Scientist: Which surface does this nanobody cover? The target is an ABC-transporter ATP-binding protein from Bacillota, possibly just one domain of it.

Target: MLTYELRDVSLTLGRKRIFSGLDLKLEGRVIGLLGPNGAGKTSLMRLLATLLRPTRGQILLHGRDIVREPAYARTRIGYVPQHFRPPGDLTGRQVLQYLGALRDVVEAERIDRCLVQTGLSRVADQAAGAYSGGTLRRLALAQALLSDPQVLLMDEPTAGLDPEEQDRFQTLVRGLAERGAQVLISTHLLAEVSQLADTAVVLHEGRILFAGPAPDLLARTGAQRLQDAYLRLLRDPALQVVGARP

Starting nanobody: QVQLVESGGGLVQAGGSLRLSCAASRRFSRKQAIAWFRQAPGKEREFVAKIIWLLGIATYGDSVKGRFTISRDKGKNTVYLQMDSLKPEDTAVYYCAAKPAWDAYGPPGEYEYWGQGTQVTVSS

Co-folded model of the target and the binder:
Amino acid sequence: MLTYELRDVSLTLGRKRIFSGLDLKLEGRVIGLLGPNGAGKTSLMRLLATLLRPTRGQILLHGRDIVREPAYARTRIGYVPQHFRPPGDLTGRQVLQYLGALRDVVEAERIDRCLVQTGLSRVADQAAGAYSGGTLRRLALAQALLSDPQVLLMDEPTAGLDPEEQDRFQTLVRGLAERGAQVLISTHLLAEVSQLADTAVVLHEGRILFAGPAPDLLARTGAQRLQDAYLRLLRDPALQVVGARP
Amino acid sequence: QVQLVESGGGLVQAGGSLRLSCAASRRFSRKQAIAWFRQAPGKEREFVAKIIWLLGIATYGDSVKGRFTISRDKGKNTVYLQMDSLKPEDTAVYYCAAKPAWDAYGPPGEYEYWGQGTQVTVSS
Repeated sequence: MLTYELRDVSLTLGRKRIFSGLDLKLEGRVIGLLGPNGAGKTSLMRLLATLLRPTRGQILLHGRDIVREPAYARTRIGYVPQHFRPPGDLTGRQVLQYLGALRDVVEAERIDRCLVQTGLSRVADQAAGAYSGGTLRRLALAQALLSDPQVLLMDEPTAGLDPEEQDRFQTLVRGLAERGAQVLISTHLLAEVSQLADTAVVLHEGRILFAGPAPDLLARTGAQRLQDAYLRLLRDPALQVVGARP
Repeated sequence: QVQLVESGGGLVQAGGSLRLSCAASRRFSRKQAIAWFRQAPGKEREFVAKIIWLLGIATYGDSVKGRFTISRDKGKNTVYLQMDSLKPEDTAVYYCAAKPAWDAYGPPGEYEYWGQGTQVTVSS
């Protein structure tokens, strides 16, 4: 199922060119966006979330041009930023009430449903400053769910979490995908992609080195680890596949 | 550029009340947080109360919880600090300040706009 299509997308931030004429089709229930820091993953996520406007080109969400119609995208997208640092004096419920109001989501039932979906009901009325990193990450997911999104964009969502919290978050993501959400996860962890993703996209310095079924990335490179797969793709262009279908 | 003007300060006996007002030269935006700070002579500036313009969500410093109430009037574009059960230790210059409210995708902003302050003196 095609989620996004980027057509001739360029992005320049200040004097730094992040993307130059990027073409990409993103397909799948759970799409893993792989690459090292500095590859452009956060910039790409922000473009897809309509938090950045491309310098040129088009971005289609389910066939609709979201550069021209960002309000359409915002009602369908939830975005989980890598760093989510709410004011510590607000409770988790107040964080969701505030962000919901900014997004015209005012129903108390919707707030409660997001708290339940992310396992936050029992701590909802405690100050967010007292939350653990894992609890904050689940609150970041809860705010992304406020719009009841068809598409979830997650920027390094398990980075810095201990294994138990990583597993808990991945279980939440899997459940959302099983209930019909399309999910795009940026990560540098191949294990996370192998466990969750049906599609892999490898990004290097604003270029796509691979896009296709996640098992094919491992098979084509012969690697067991992402860093090895990534390095092999860099060293041997014959291994590279551009686009979402082989 | 926003100018903030405080008013309502003065001299009051312990146990009394005062209401401070903070008016702005331009309308507050939905995303702004407006706060009161205070500074007594020889002490560091202390957070008193904050209100988020959009929903009126308020938070308070520990020393004033239960005694002070922050509110806003959108029609008058004004933020208020109702100070009840005043104590001599509440004596300070009170400042109104404003910053962009947090938007989920970055760190909280810093207070960029400050008023000149209004003196509150609580006598024994």

Colleague: It covers a helical stretch around the target's Tyr98, Ala101 and Leu102, and a neighbouring loop that includes Phe84, Pro87 and Asp89. Numbering is sequential along each chain, with no antibody scheme. All structures and binding effects here are computed, not measured in a laboratory.

Scientist: How does the first candidate, Ala104Pro in CDR3, alter the interaction with the target?

Colleague: The predicted interaction is enhanced. Alanine touches the target's Leu99, while proline reaches Phe84 as well, and the binder's Leu55 picks up the target's Gln97. The ring probably fills this nonpolar spot better and may stiffen the loop. This candidate becomes the current lead.

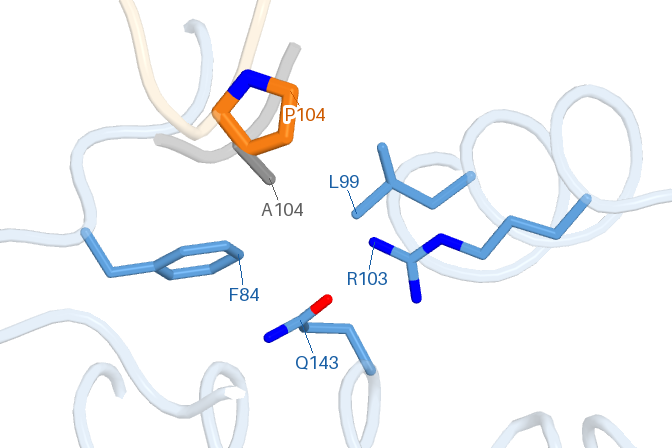
Ala104Pro beside the target's Phe84, Leu99, Arg103 and Gln143, with the old side chain gray, the new one orange and target residues blue. Throughout, dashed lines are the polar contacts of just the one model drawn; a bond that most other predictions lack is treated as absent in the text.

Scientist: Does Thr59Tyr in CDR2 raise, lower or preserve binding?

Colleague: It lowers predicted binding. Threonine both touches the target's Asp89 and hydrogen-bonds to it. Tyrosine lies against Asp89 and Leu90 but loses the bond, and the binder's Ile52 lets go of Leu90. A short hydroxyl side chain seems better placed here, so Thr59 stays.

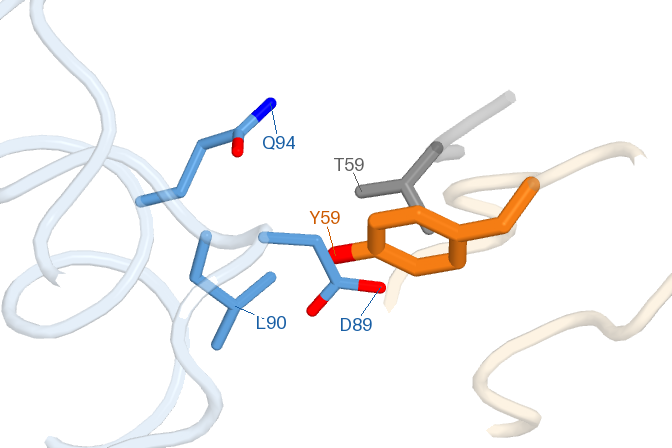
Thr59Tyr with the target's Asp89, Leu90 and Gln94.

Scientist: Would Leu55Asp, also in CDR2, bind any differently from the current lead?

Colleague: Yes, far more weakly in the prediction. Leucine rests on the target's Gln97 and Ala101, whereas the aspartate candidate has no reliable docked position. Pressing a charge against this helix face would probably cost it water with little in return.

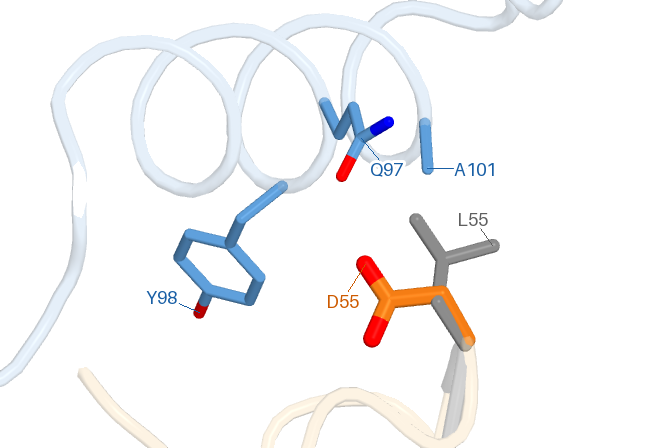
Leu55Asp laid onto the earlier design's pose, near the target's Gln97, Tyr98 and Ala101.

Scientist: Would Arg30His and Lys31Tyr in CDR1, together with Trp102Asp in CDR3, be a step forward or backward?

Colleague: Backward, as predicted binding worsens. Arg30 hydrogen-bonds to the backbone of the target's Ala101, and Lys31 grazes its Leu102. Trp102 nestles among the target's Phe84, Arg85, Pro86, Pro87, Val95, Tyr98 and Leu99. None of the replacements holds a steady contact, and the binder shifts position. Emptying that largely nonpolar pocket is a plausible cause, but the three effects can't be separated.

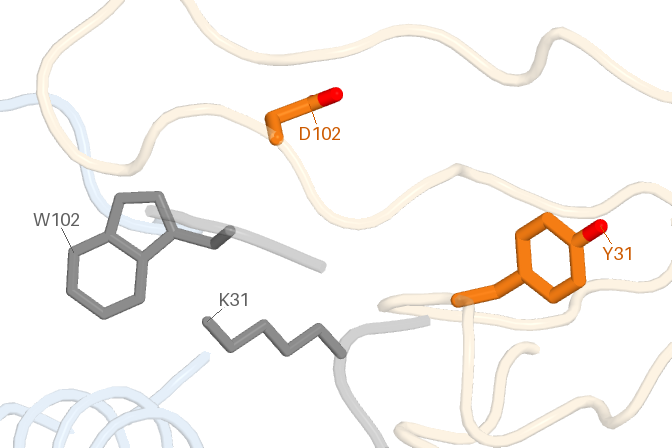
Trp102Asp and Lys31Tyr, with the old binder laid onto the new pose and no target residue near enough to draw.

Scientist: What does Leu55Tyr do to the strength of the complex?

Colleague: It weakens the modelled complex, so Leu55 stays. Tyrosine touches the same target residues as leucine, Gln97 and Ala101, and the contacts don't explain the loss. Taken with the aspartate result, it suggests a preference for a medium-sized aliphatic side chain.

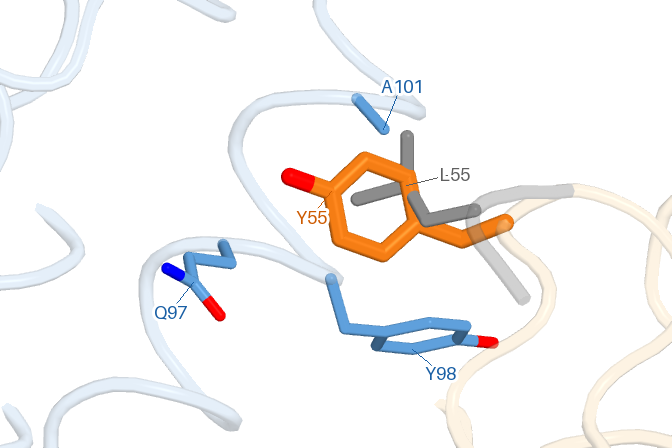
Leu55Tyr with the target's Gln97, Tyr98 and Ala101.

Scientist: Can you tell me whether Ile52Lys in CDR2 makes this a weaker or a stronger binder?

Colleague: A far weaker one, by prediction. Isoleucine sits against the target's Leu90 and Tyr98, and with lysine no convincing complex emerges. Those greasy neighbours probably offer little to compensate a buried positive charge.

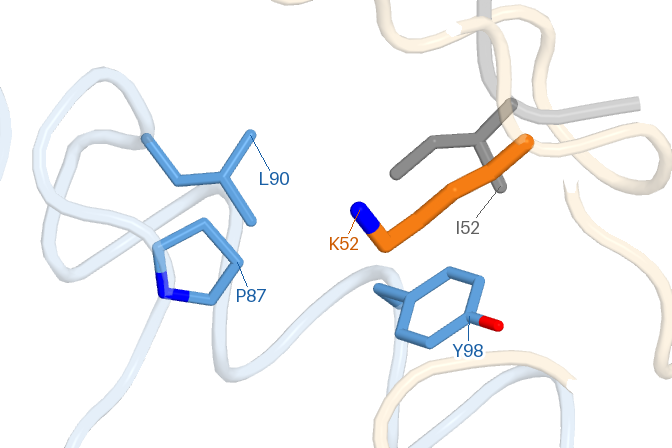
Ile52Lys with the target's Pro87, Leu90 and Tyr98.

Scientist: How does Leu54His, in the same loop, alter the interaction?

Colleague: The computed interaction is greatly diminished. Leucine covers the target's Ala101 and Leu102, while the histidine candidate finds no dependable placement. A polar ring is likely a poor match for two hydrocarbon side chains, so Leu54 stays.

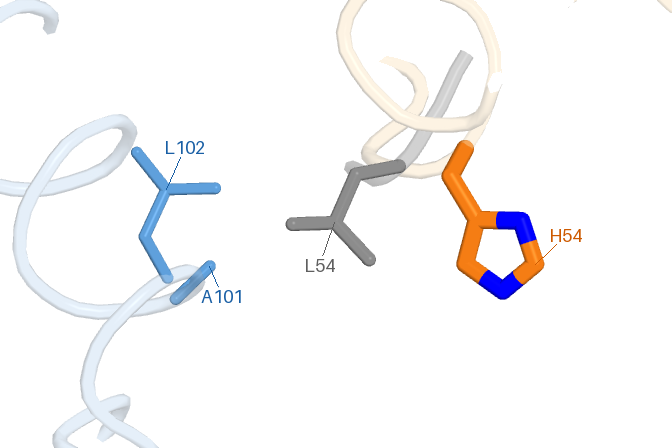
Leu54His with the target's Ala101 and Leu102.

Scientist: Does Ile52Tyr raise, lower or preserve binding?

Colleague: It raises predicted binding. Tyrosine has the same target partners as isoleucine, Leu90 and Tyr98, so no new contact accounts for the gain. Its broad ring may simply cover them more fully. Tyr52 joins Pro104 in the current lead.

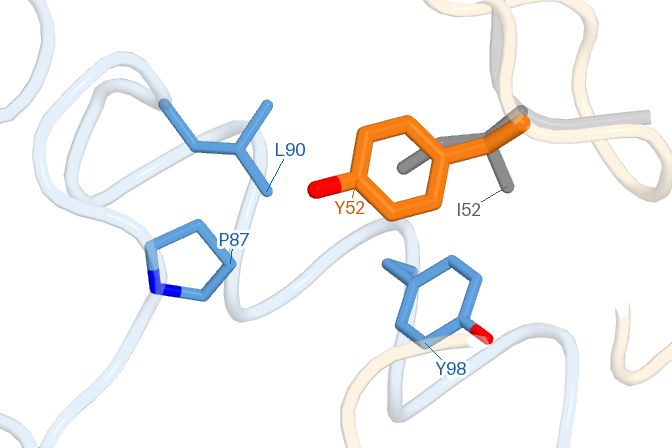
Ile52Tyr with the target's Pro87, Leu90 and Tyr98.

Scientist: Would Ala101Lys, in the binder's CDR3, leave it binding any differently?

Colleague: No, essentially no differently in the prediction. Alanine only brushes the target's Tyr98, and lysine settles on nothing. Elsewhere, the binder's Arg30 and Lys31 gain contact with the target's Leu102, while Arg30 loses a salt bridge to the target's Asp104, and Trp102 slips off Phe84 and Arg85. These shifts may cancel out. The current lead keeps alanine.

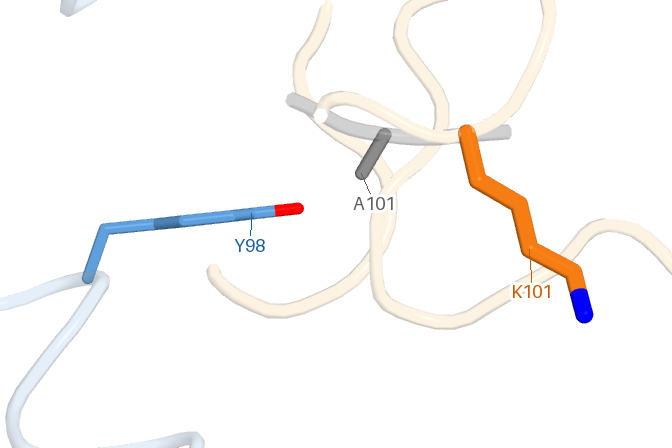
The binder's Ala101Lys change beside the target's Tyr98.

Scientist: Would Tyr52Phe be a step forward or backward?

Colleague: More like standing still, as modelled. Phenylalanine keeps the contacts with the target's Leu90 and Tyr98, and the binder's Tyr105 adds a hydrogen bond to the target's Gln143. The ring apparently matters more than its hydroxyl in this design. With no clear gain, Tyr52 stays.

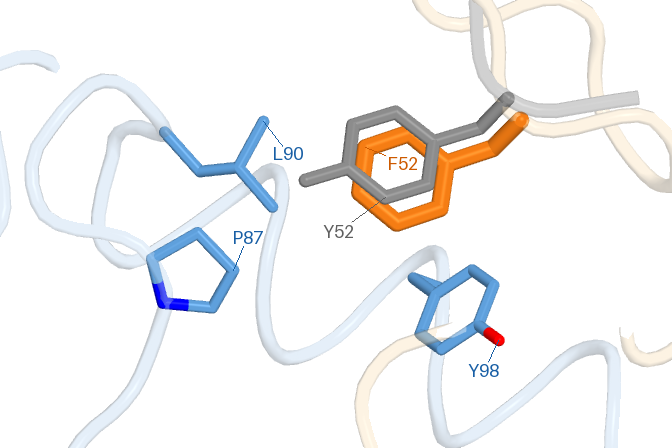
Tyr52Phe with the target's Pro87, Leu90 and Tyr98.

Scientist: What does Trp102Phe do to the strength of the complex?

Colleague: It strengthens the predicted complex. Phenylalanine gives up tryptophan's contact with the target's Arg85, including a hydrogen bond to that residue's backbone, but keeps Phe84, Pro86, Pro87, Val95, Tyr98 and Leu99. Lost contacts don't explain a gain, though the smaller ring may sit more comfortably in the pocket. Phe102 enters the current lead.

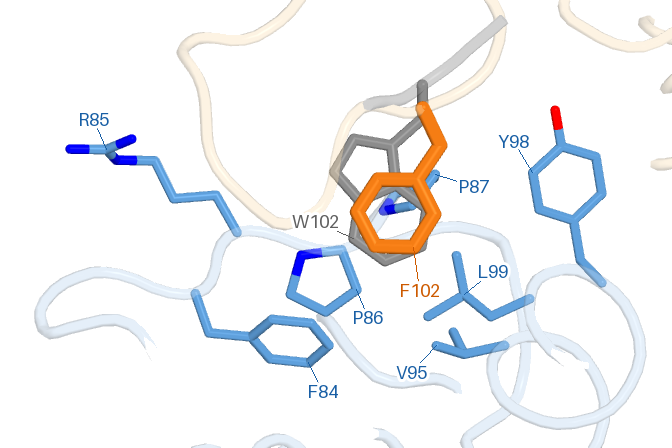
Trp102Phe among the target's Phe84, Arg85, Pro86, Pro87, Val95, Tyr98 and Leu99.

Scientist: I wonder whether Ala101Phe makes the binder weaker or stronger.

Colleague: Neither; it is predicted to be about equivalent. Alanine touches only the target's Tyr98, while phenylalanine also reaches Pro87, Leu90 and Leu102. But the binder's neighbouring Phe102 loses the target's Val95 and Tyr98, so the two rings may compete for room. Alanine stays.

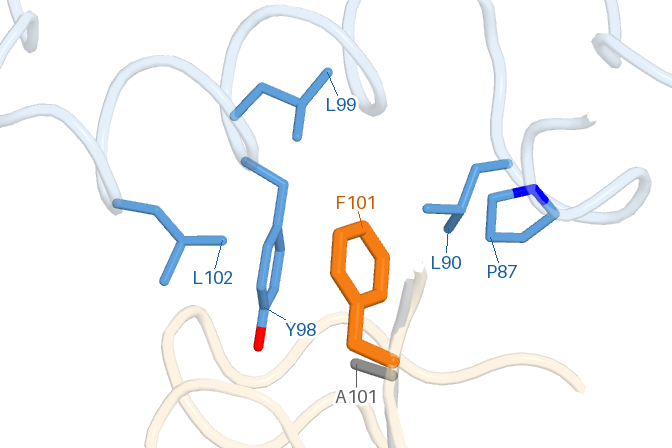
The binder's Ala101Phe change among the target's Pro87, Leu90, Tyr98, Leu99 and Leu102.

Scientist: How does Tyr52Ser alter the interaction?

Colleague: The predicted interaction is sharply diminished. In the current lead, Tyr52 now lies against the target's Pro87 and Leu90 and hydrogen-bonds to Asp89. Serine loses all of that and touches only Tyr98, and the binder's Leu54 loses its own contact with Tyr98. Serine probably leaves a gap that isoleucine or an aromatic ring can fill.

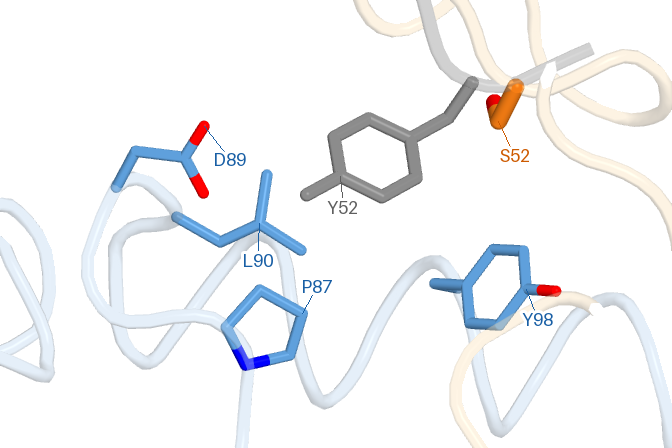
Tyr52Ser with the target's Pro87, Asp89, Leu90 and Tyr98.

Scientist: Does Leu54Arg raise, lower or preserve binding?

Colleague: It lowers computed binding. Leucine spans the target's Tyr98, Ala101 and Leu102, but arginine keeps only Ala101. As with histidine, a polar side chain seems ill suited to this patch, and leucine is retained.

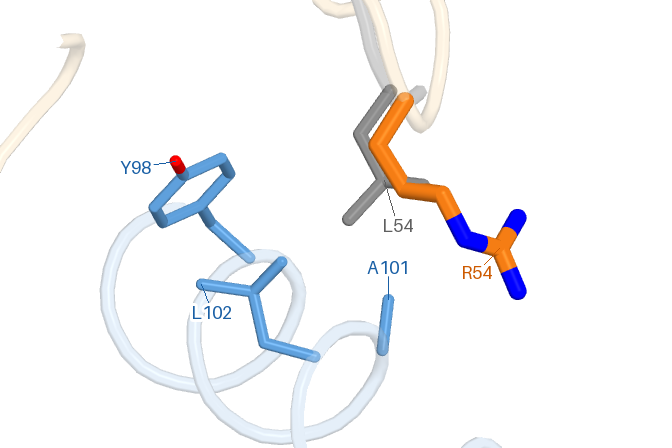
Leu54Arg with the target's Tyr98, Ala101 and Leu102.

Scientist: Would Gly106Leu in CDR3 bind any differently from the current lead?

Colleague: No, predicted binding is much the same. Neither glycine nor leucine makes lasting contact with the target, so the added hydrocarbon presumably has nothing to cover. Glycine stays.

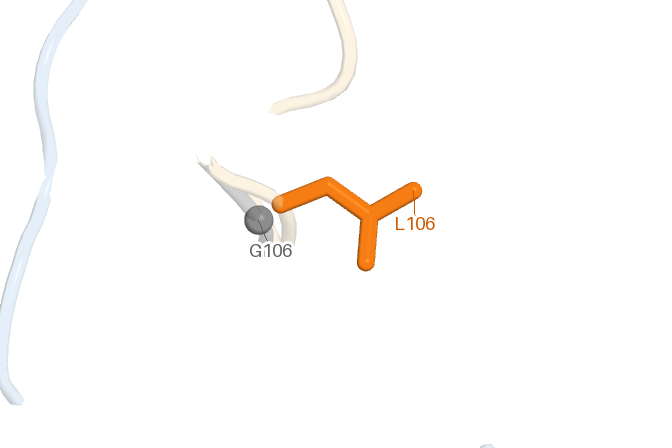
Gly106Leu, with no target residue near enough to draw.

Scientist: Would Arg30Trp be a step forward or backward?

Colleague: Backward, with weaker binding expected. Arginine donates a hydrogen bond to the backbone of the target's Ala101, and tryptophan, like histidine earlier, forms no stable contact. Arginine's long, flexible reach probably matters here, and it remains in the current lead.

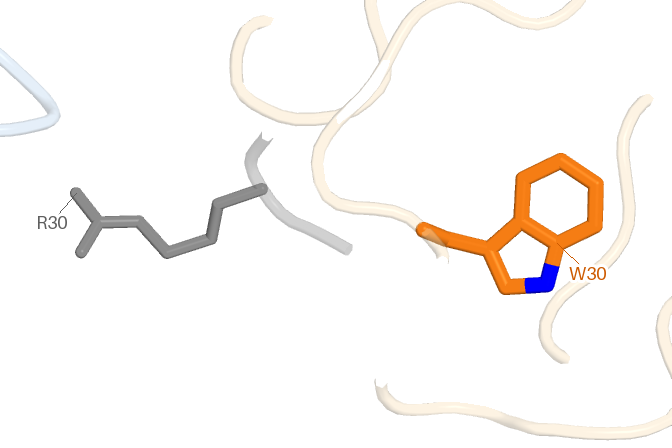
Arg30Trp, with the old binder laid onto the new pose and no target residue near enough to draw.

Scientist: What do Gln32Tyr in CDR1, Tyr52Ile and Leu54Ile together do to the strength of the complex?

Colleague: They strengthen it in the prediction, and all three are carried forward. Position 32 has no steady target contact before or after. Ile52 trades the target's Pro87 and Asp89 for Tyr98 while keeping Leu90. Ile54 holds the target's Tyr98 and Ala101 but releases Leu102. The binder's Lys31 now touches that leucine and makes a backbone hydrogen bond with Tyr98, and Phe102 gains the target's Arg85. No single change can take the credit. Tyrosine beat isoleucine at 52 earlier, so the preference there may depend on the surrounding residues.

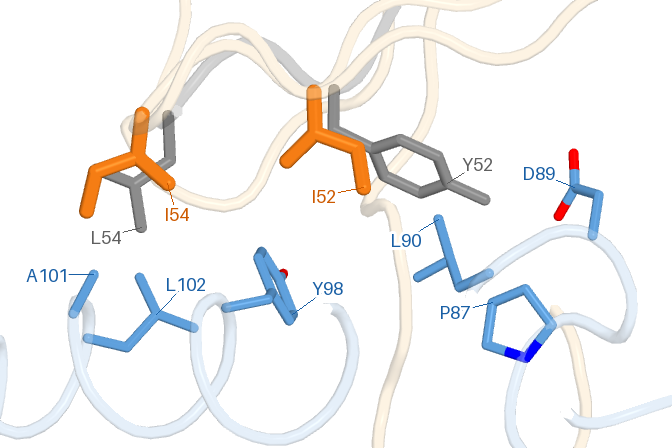
Leu54Ile and Tyr52Ile with the target's Pro87, Asp89, Leu90, Tyr98, Ala101 and Leu102.

Scientist: Which design comes out best overall?

Colleague: That last candidate, which is predicted to bind far better than the start, with a confidently modelled interface. It carries Gln32Tyr, Leu54Ile, Trp102Phe and Ala104Pro, and position 52 is back to isoleucine.

Final nanobody: QVQLVESGGGLVQAGGSLRLSCAASRRFSRKYAIAWFRQAPGKEREFVAKIIWILGIATYGDSVKGRFTISRDKGKNTVYLQMDSLKPEDTAVYYCAAKPAFDPYGPPGEYEYWGQGTQVTVSS

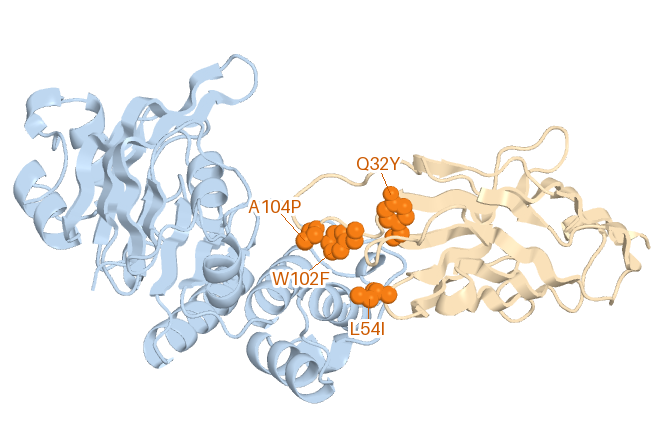
The whole final complex, with the target pale blue, the binder pale orange and side chains that differ from the start as orange spheres.

Scientist: So what does this target want from a binder?

Colleague: The predictions favor a nonpolar core around the target's Tyr98. In the binder's CDR3, they prefer phenylalanine to tryptophan at 102, in the pocket between the target's Phe84 loop and the helix, and proline at 104 against Phe84 and Leu99. In CDR2 they favor isoleucine or an aromatic ring at 52, leucine or isoleucine at 54, and leucine at 55.

Polar contacts border that core. The binder's Arg30 bonds to the backbone of the target's Ala101 and pairs with its Asp104, while Thr59 and Lys50 engage Asp89. The binder's Tyr105 lies on the target's Leu51, Tyr79 and Pro81 and bonds to Arg103, though neither it nor Lys50 is tested by a change.

Extra bulk at the binder's positions 101 and 106 brings no predicted benefit. The predictions count against tyrosine at 55 or 59 and tryptophan at 30, and most heavily against charged or small polar side chains at 52, histidine at 54 and aspartate at 55.